# Mutations in a minibinder against an archaeal transcriptional repressor

The target is a transcriptional repressor from Archaea, or possibly one domain of it.

Target sequence: MIINKKRWTAQKVVVMDFLKSVKTHPTAEMVFNEVKAKLPNITLATVYRNLNSLAEDGAILRLEINKEYHYDADTSYHQHCVCKKCGKISDVFQKEITKYALKKLEAEFYPESVNIVYFGTCKECYRRTKNDKQKSTKL

Starting binder sequence: QQTVTVQITITFSKKIDPAKITKYAKKNFKFPLKRDGKFVPFKATKSTVDVSKKRKILRLTFTIVLN

Predicted complex (target, then binder):
Amino acid sequence: MIINKKRWTAQKVVVMDFLKSVKTHPTAEMVFNEVKAKLPNITLATVYRNLNSLAEDGAILRLEINKEYHYDADTSYHQHCVCKKCGKISDVFQKEITKYALKKLEAEFYPESVNIVYFGTCKECYRRTKNDKQKSTKL
Amino acid sequence: QQTVTVQITITFSKKIDPAKITKYAKKNFKFPLKRDGKFVPFKATKSTVDVSKKRKILRLTFTIVLN
């Protein structure tokens, strides 16, 4: 029953089920807070170990954003945008960017993966700033 | 003035030579900015290249001013 997924303990299954259920790109602390209801004896250190094991096995992505790791169950080639104003993390699905980066490096190196993060201002935060400027320029 | 920072992290299966990869990356990486589903031309005003102590991770950071 579990033989064809022999490395996935009950803890990893619970963590993975949560990651598949969200698009929020949670940190280890957020994962811990969500899974401890089902796993009351689990520690943050154990959650971190499970997340890192899943990432090392290629089952999830580990992203470094603002000096903190975030986790994503979608392992397809894609990118992330982070709003500098509100911190929102969004997915960007432009496979060609990842392929371009890999192709440029494969001529002389052995790349395994490419993670791309854009830090900018989201549409909502930009609209809020634009509306403030329009109000202040009236005579 | 608005800026976009692009952070690119590349993991390698073999250790990389920091001098070689830094030179290669500075010569060969141009990164378009994604806006509303389209790539737009941009000029980076600042770039950095960092290689990890274990020499398996390359981090490229580009800062782009939008106008």

All structures and binding outcomes described here are computational predictions, not measurements.

## S13I/I21S/K30R

In the starting binder, loop residue S13 hydrogen-bonds to the backbone of target Y110 and rests against E112. I21, in the first helix, contacts target F109, and K30, in the second strand, grazes Y100. Relative to the starting design, S13I/I21S/K30R is predicted to weaken the association with the target.

I13 keeps the backbone pairing with Y110 but lacks serine's hydrogen-bonding hydroxyl. S21 still meets F109, R30 has no lasting contact, and binder K34 loses its hydrogen bond to target Q94. Poorer nonpolar cover for F109 may contribute, although the mutations cannot be judged separately.

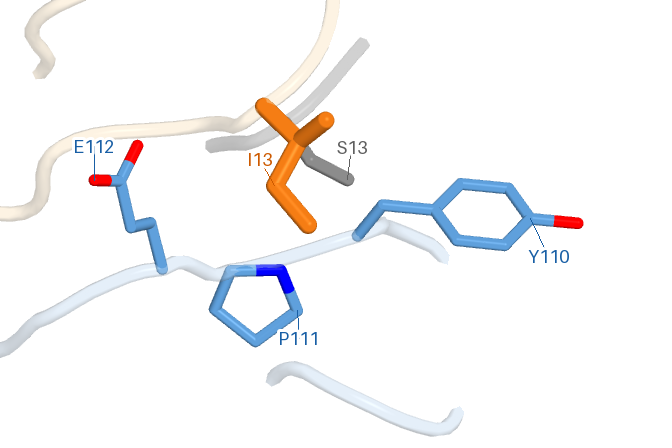
S13I beside target Y110, P111 and E112, with the old side chain in gray, the new one in orange and target residues in blue. In every panel, a dashed line is a polar contact in that particular model; some don't hold up in repeat predictions, and the text doesn't count them.

## F12W

Binder F12 follows the first strand and sits among target L105, F109, Y110 and P111. The mutation to tryptophan is predicted to destabilize the complex.

W12 loses L105, while binder S13 loses its hydrogen bonds to Y110 and T3 its side-chain bond to target K84. The larger indole probably fits this site poorly and disturbs the adjoining loop.

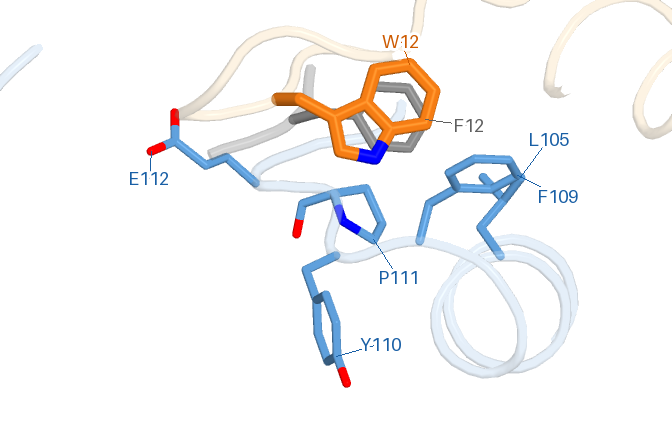
F12W with target L105, F109, Y110, P111 and E112.

## T9A/N28S/F39L

Binder T9 pairs through its backbone with target N115, loop residue N28 lightly brushes Y100 and K104, and F39, in the third strand, lies against I97. In the T9A/N28S/F39L variant, predicted recognition of the target is intact, and the starting binder remains the best design so far.

A9 preserves the pairing, which needs no particular side-chain group. S28 brushes only K104, L39 reaches E96 as well as I97, and the backbone of binder K30 gains a hydrogen bond to target Y100. The original side chains appear replaceable, at least together.

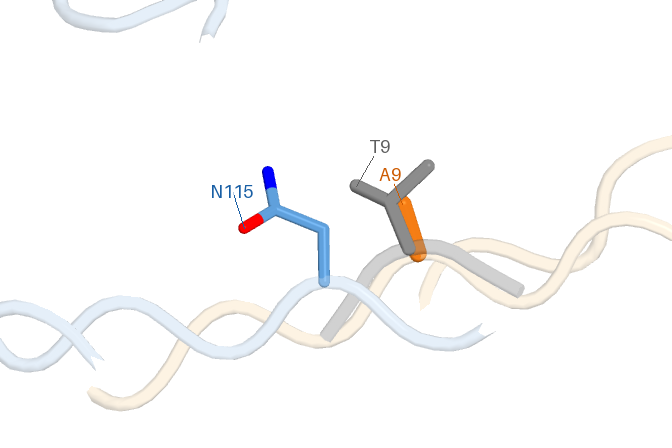
T9A beside target N115.

## T11L

At the end of the binder's first strand, T11 forms backbone hydrogen bonds with target E112 and S113. Applied to this binder, T11L is predicted to be neutral for binding and is not retained.

L11 keeps the pairing and adds contact with E112. A nonpolar side chain presumably gains little from lying against a charged residue.

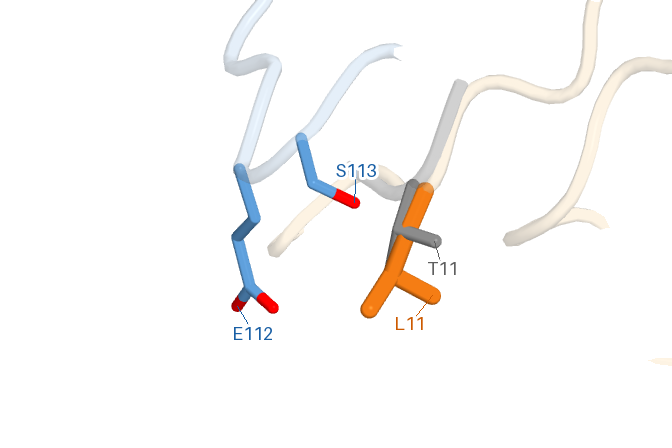
T11L with target E112 and S113.

## S13H

Binder S13 engages the backbone of target Y110 through both its main chain and its hydroxyl, and also touches E112. For the S13H variant, the predicted strength of binding persists, and serine stays.

H13 gives up the side-chain bond but keeps the backbone pairing and lies against Y110 and E112. Either the hydroxyl contributes little or the added ring contact compensates for it.

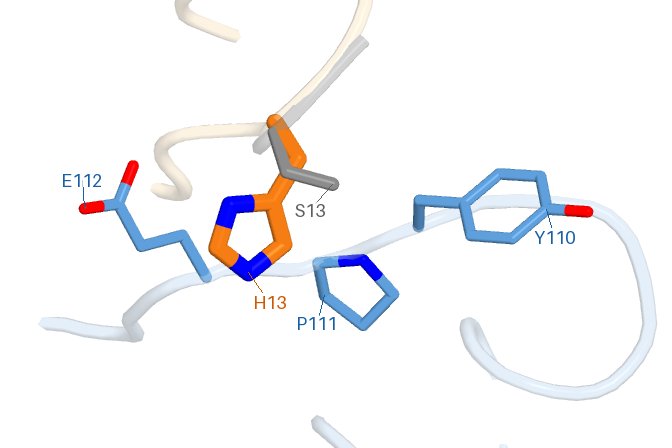
S13H with target Y110, P111 and E112.

## V4M

V4, early in the binder's first strand, makes only glancing contact with target F119. V4M brings no appreciable change in predicted binding and is set aside.

The longer methionine reaches target Y118, while neighbouring binder T3 loses its side-chain hydrogen bond to K84. The gain and loss may cancel, or both may be minor.

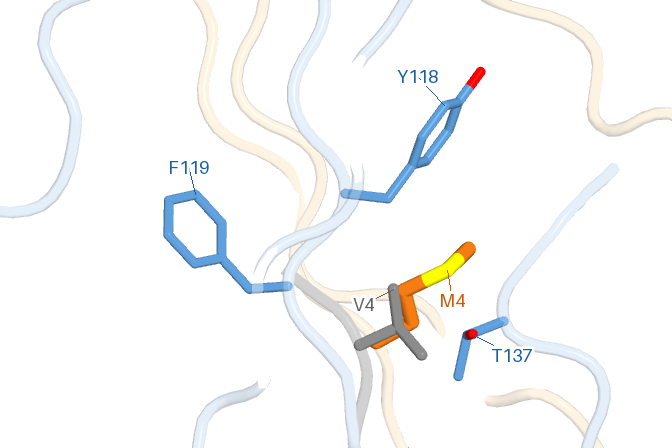
V4M with target Y118, F119 and T137.

## F39I

Binder F39 rests on I97 of a target helix. Relative to the best design so far, F39I does not alter the predicted association and is not carried forward.

I39 contacts target E96 instead, and binder F29 gains contact with K104. As with the earlier leucine, the result suggests that an aromatic ring is unnecessary here.

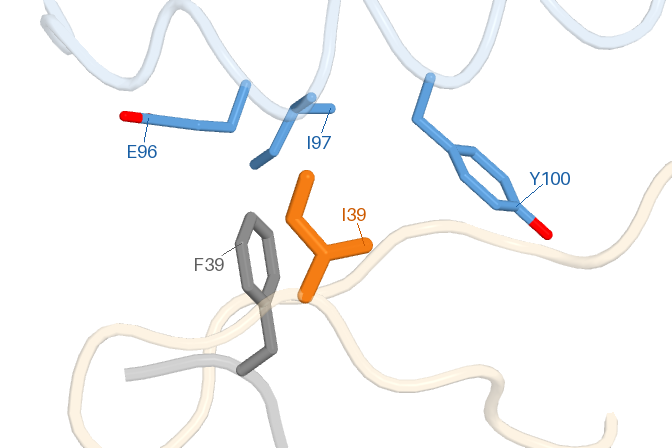
F39I with target E96, I97 and Y100, the old binder being superimposed on the new pose.

## T3N/Q7H/F29H

Binder T3 hydrogen-bonds to target K84, Q7 pairs with V117 and lies against F119, and loop residue F29 covers A101 and L105. Together, T3N/Q7H/F29H leaves the modelled complex about as stable as before, so the starting design stands.

H7 reproduces the glutamine's contacts. N3 only skims K84 and F119, and H29 only skims K104. Binder Q2 leaves target Y126, while P32 gains I97. The original contacts of T3 and F29 therefore seem dispensable, unless that gain masks their loss.

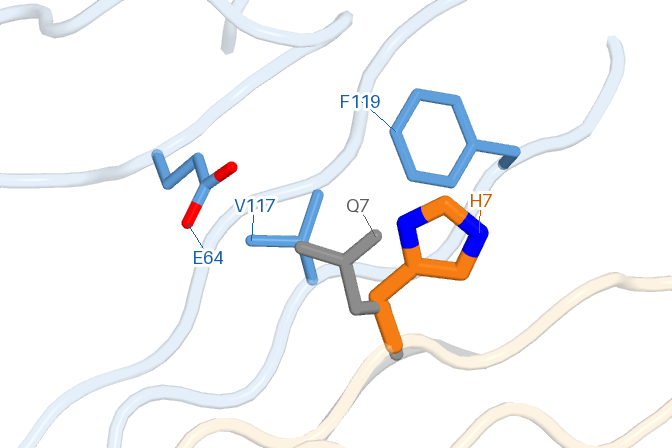
Q7H with target E64, V117 and F119.

## I10H/K20F/P32L

From the binder's first strand, I10 contacts target L105 and V114. Helix residue K20 forms a salt bridge with E108 and touches F109, whereas P32 has no persistent target contact. In the I10H/K20F/P32L variant, predicted recognition is far poorer.

H10 keeps isoleucine's neighbours and adds P111, F20 keeps F109 but cannot form the salt bridge, and L32 remains unengaged. Binder S13 loses its bonds to Y110, and T3 its side-chain bond to K84. A polar imidazole among nonpolar residues and the lost charge pair are both plausible causes, but neither is isolated.

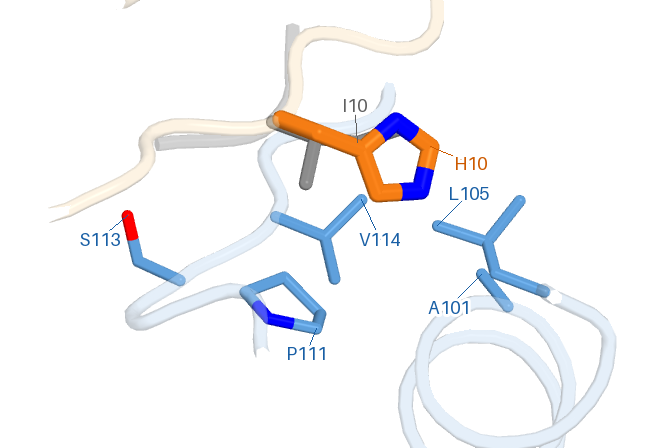
I10H with target A101, L105, P111, S113 and V114.

## V6I

V6, in the binder's first strand, lies against target Y118. Applied to this binder, V6I is expected to be neutral for binding, and valine is kept.

Isoleucine touches the same tyrosine. Both side chains are β-branched and suit a strand, and the extra carbon finds no new partner.

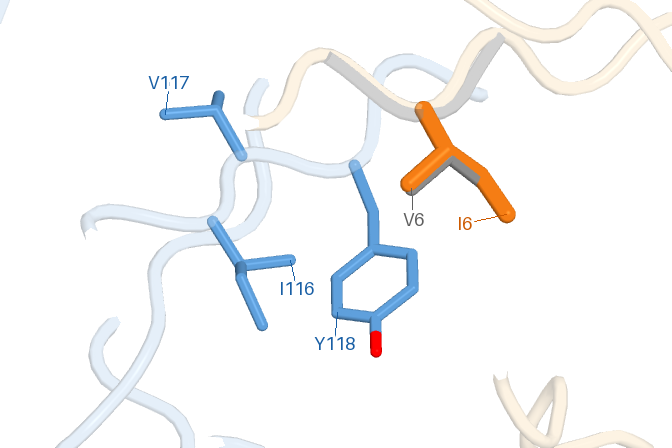
V6I with target I116, V117 and Y118.

## Y24L

Y24, on the binder's first helix, hydrogen-bonds to the backbone of target K104 and contacts K104, L105, E108 and F109. For the Y24L variant, the predicted strength of binding shrinks.

Leucine retains only L105 and F109. Binder I16 and N28 pick up F109 and K104 respectively, but K14 leaves Y110, and the side-chain bonds from S13 to Y110 and from K34 to Q94 disappear. Tyrosine probably suits this site because its ring covers the end of the target helix while its hydroxyl reaches the backbone.

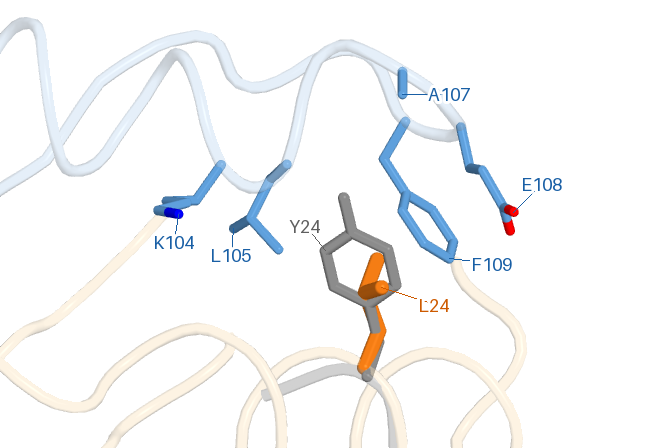
Y24L with target K104, L105, A107, E108 and F109.

## I10Y

Binder I10 occupies the space between L105 on the target helix and V114 on the target strand. I10Y gives a better predicted binder and becomes the best design so far.

Y10 keeps those contacts, extends to A101 and P111, and hydrogen-bonds to the backbone of A101. Binder F29 gains K104, and the K30 backbone bonds to Y100. Tyrosine appears to fill the site more fully while finding a partner for its polar tip, which histidine did not. The improvement comes even though binder S13 and K14 lose their interactions with target Y110.

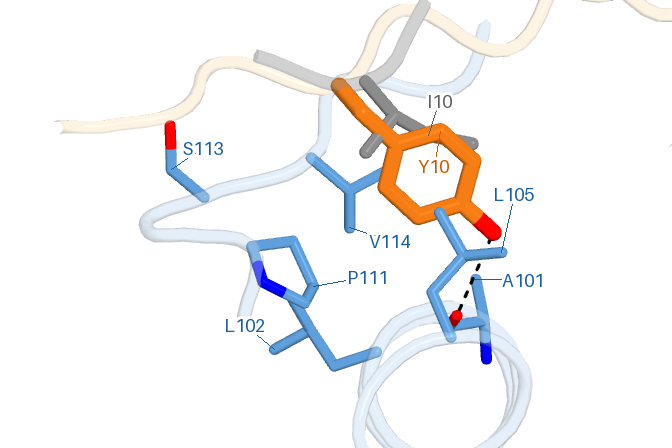
I10Y with target A101, L102, L105, P111, S113 and V114.

## Q7R

In the I10Y design, binder Q7 pairs with target V117, contacts F119 and hydrogen-bonds to the backbone of E64. Relative to that design, Q7R does not alter the predicted association and is not adopted.

Arginine makes the same interactions. Its positive charge forms no salt bridge with E64, which may explain why it adds nothing evident.

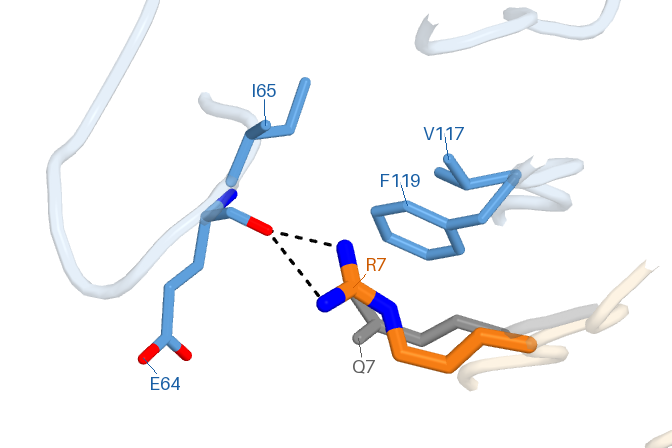
Q7R with target E64, I65, V117 and F119.

## I21L

Binder helix residue I21 rests against F109 in a target loop. The mutation to leucine is predicted to destabilize the complex.

L21 still touches F109, and the only loss is the distant backbone bond from binder T3 to target K84. The contacts do not readily explain the result, although the different branching might affect how the helix sits.

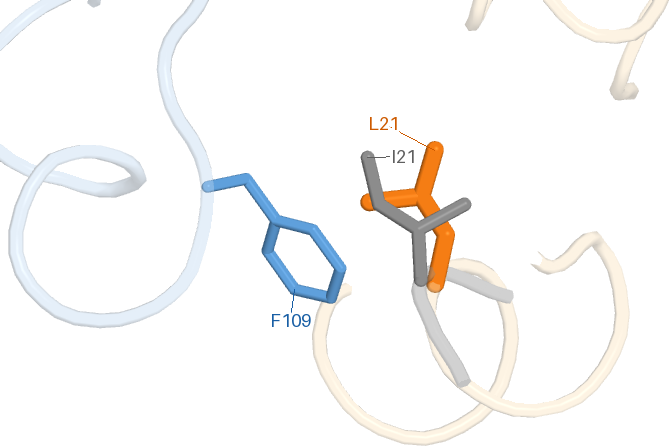
I21L beside target F109.

## Q7R/K34M/F62L

Binder Q7 engages target E64, V117 and F119, K34 in the second strand hydrogen-bonds to Q94, and F62 in the fifth strand makes no sustained target contact. In the Q7R/K34M/F62L variant, predicted recognition is better, and these mutations join I10Y in the best design so far.

R7 keeps the glutamine's interactions, and neither M34 nor L62 steadily touches the target. Binder P32, however, gains contact with I97 and a backbone hydrogen bond to Y118, while I8 leaves I116. Because Q7R alone was neutral, the gain probably involves K34M, F62L or the combination, perhaps through a reseating of the second strand.

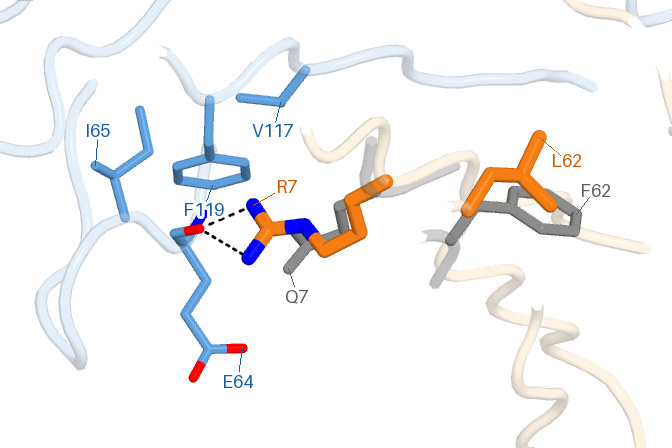
Q7R and F62L, shown with target E64, I65, V117 and F119.

## F12W in the Q7R/I10Y/K34M/F62L design

Binder F12 now contacts target F109, Y110 and P111. Applied to this binder, F12W is predicted to be detrimental to binding.

W12 keeps only F109, and binder Y24 loses its own contact with that residue. Gains along the strand, where binder V4 meets Y118, I8 meets I116 and T11 bonds to S113, do not compensate. Tryptophan again appears too bulky for the target loop.

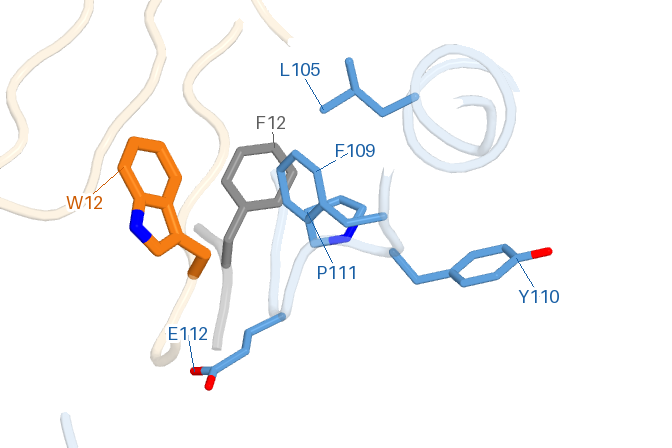
F12W with target L105, F109, Y110, P111 and E112.

## I21L/S52G/I57L

Binder I21 contacts target F109, whereas loop residue S52 and fifth-strand residue I57 have no regular contact with the target. For the I21L/S52G/I57L variant, the predicted strength of binding shrinks sharply.

L21 keeps F109, and G52 and L57 remain unengaged. Binder F31 and P32 lose their hold on Y118, and P32 also leaves I97, although I8, F12 and M34 gain I116, L105 and Q94 respectively. I21L was already unfavorable alone, and a flexible glycine or the loss of a β-branched strand residue may further unsettle the fold.

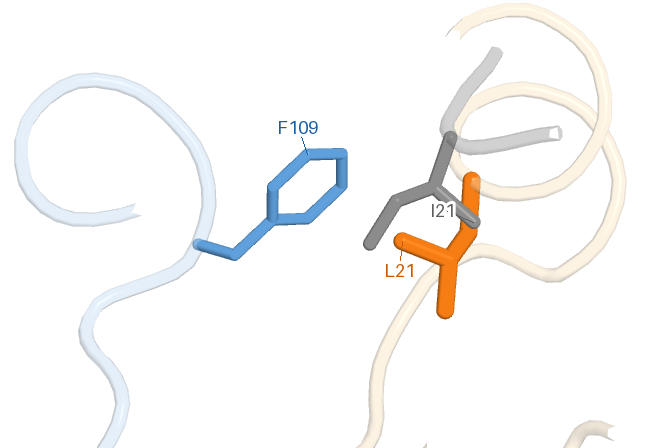
I21L beside target F109.

## K20R

Binder K20 forms a salt bridge with target E108 and leans on F109. K20R yields essentially no change in predicted binding, so lysine stays.

Arginine preserves both interactions, suggesting that either long, positively charged side chain serves.

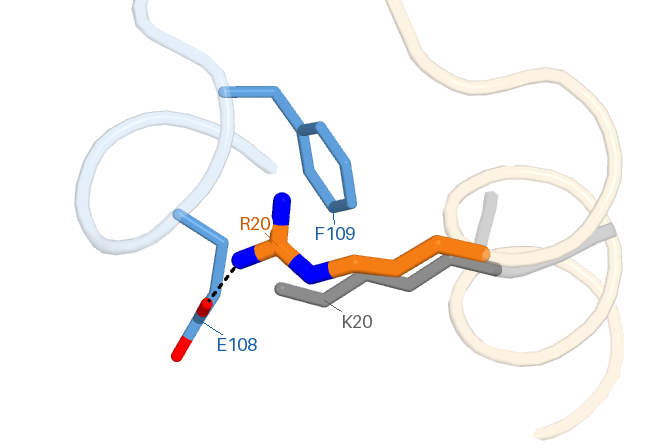
K20R with target E108 and F109.

## Y10M/T11N/P32L

Binder Y10 bonds to the backbone of target A101 and contacts A101, L105, P111 and V114. T11 pairs with E112 and S113, while P32 touches I97 and Y100 and bonds through its backbone to Y118. Relative to the best design so far, Y10M/T11N/P32L is predicted to weaken the association.

M10 contacts L102, L105 and V114 but loses P111 and the bond to A101. N11 adds a hydrogen bond to S113, and L32 loses I97. Binder F31 leaves I116 and Y118, and F39 leaves Q94, while V4, I8 and F12 gain contacts. Removing the tyrosine is a likely cause, given its earlier benefit, but the other mutations may contribute.

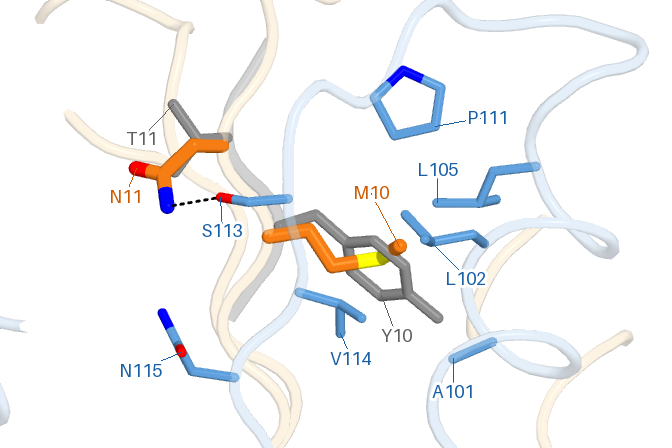
Y10M and T11N with target A101, L102, L105, P111, S113, V114 and N115.

## The final design and what the target favors

The best design overall carries Q7R/I10Y/K34M/F62L. It is predicted to bind far better than the starting binder, and its interface is modelled with confidence.

Final binder sequence: QQTVTVRITYTFSKKIDPAKITKYAKKNFKFPLMRDGKFVPFKATKSTVDVSKKRKILRLTLTIVLN

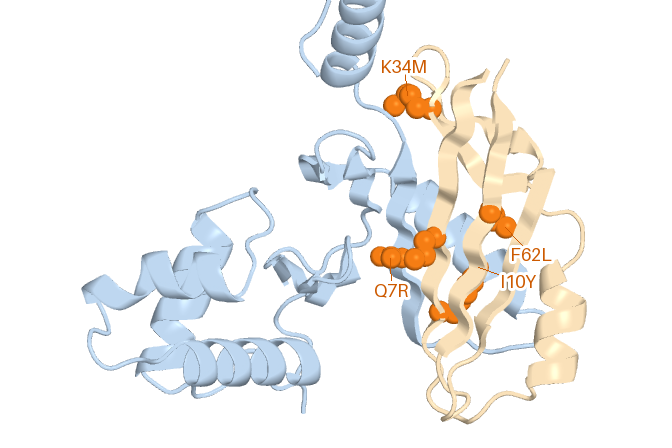
The final complex, with the target in pale blue, the binder in pale orange and side chains that differ from the start as orange spheres.

The predictions favor a binder that extends the target's β-sheet, with binder positions 5, 7, 9 and 11 pairing along target E112 to F119. These bonds use the backbone, and positions 7, 9 and 11 accept varied side chains. Binder T3 and R59 add polar contacts with target K84 and E64, though the former seems expendable and the latter is untested.

Side-chain identity matters most around target A101, L105, F109, P111 and V114. Here the predictions favor tyrosine at binder position 10, phenylalanine at 12, isoleucine at 21 and tyrosine at 24, with both tyrosines combining nonpolar contact and a hydrogen bond to the target backbone. Lysine or arginine at position 20 complements target E108. Binder F31 and P32 cover the patch around target I97, Y100 and Y118, and closer seating there accompanies the predicted gain from the mutation set containing M34 and L62.

The predictions argue against tryptophan at binder position 12 and leucine at 21 or 24. Histidine or methionine at 10, phenylalanine at 20, serine at 21, leucine at 32, and isoleucine at 13, like R30, N11, G52 and L57, appear only in unfavorable combinations and so cannot be blamed individually. Larger nonpolar side chains at positions 4, 6 and 11 bring no predicted advantage.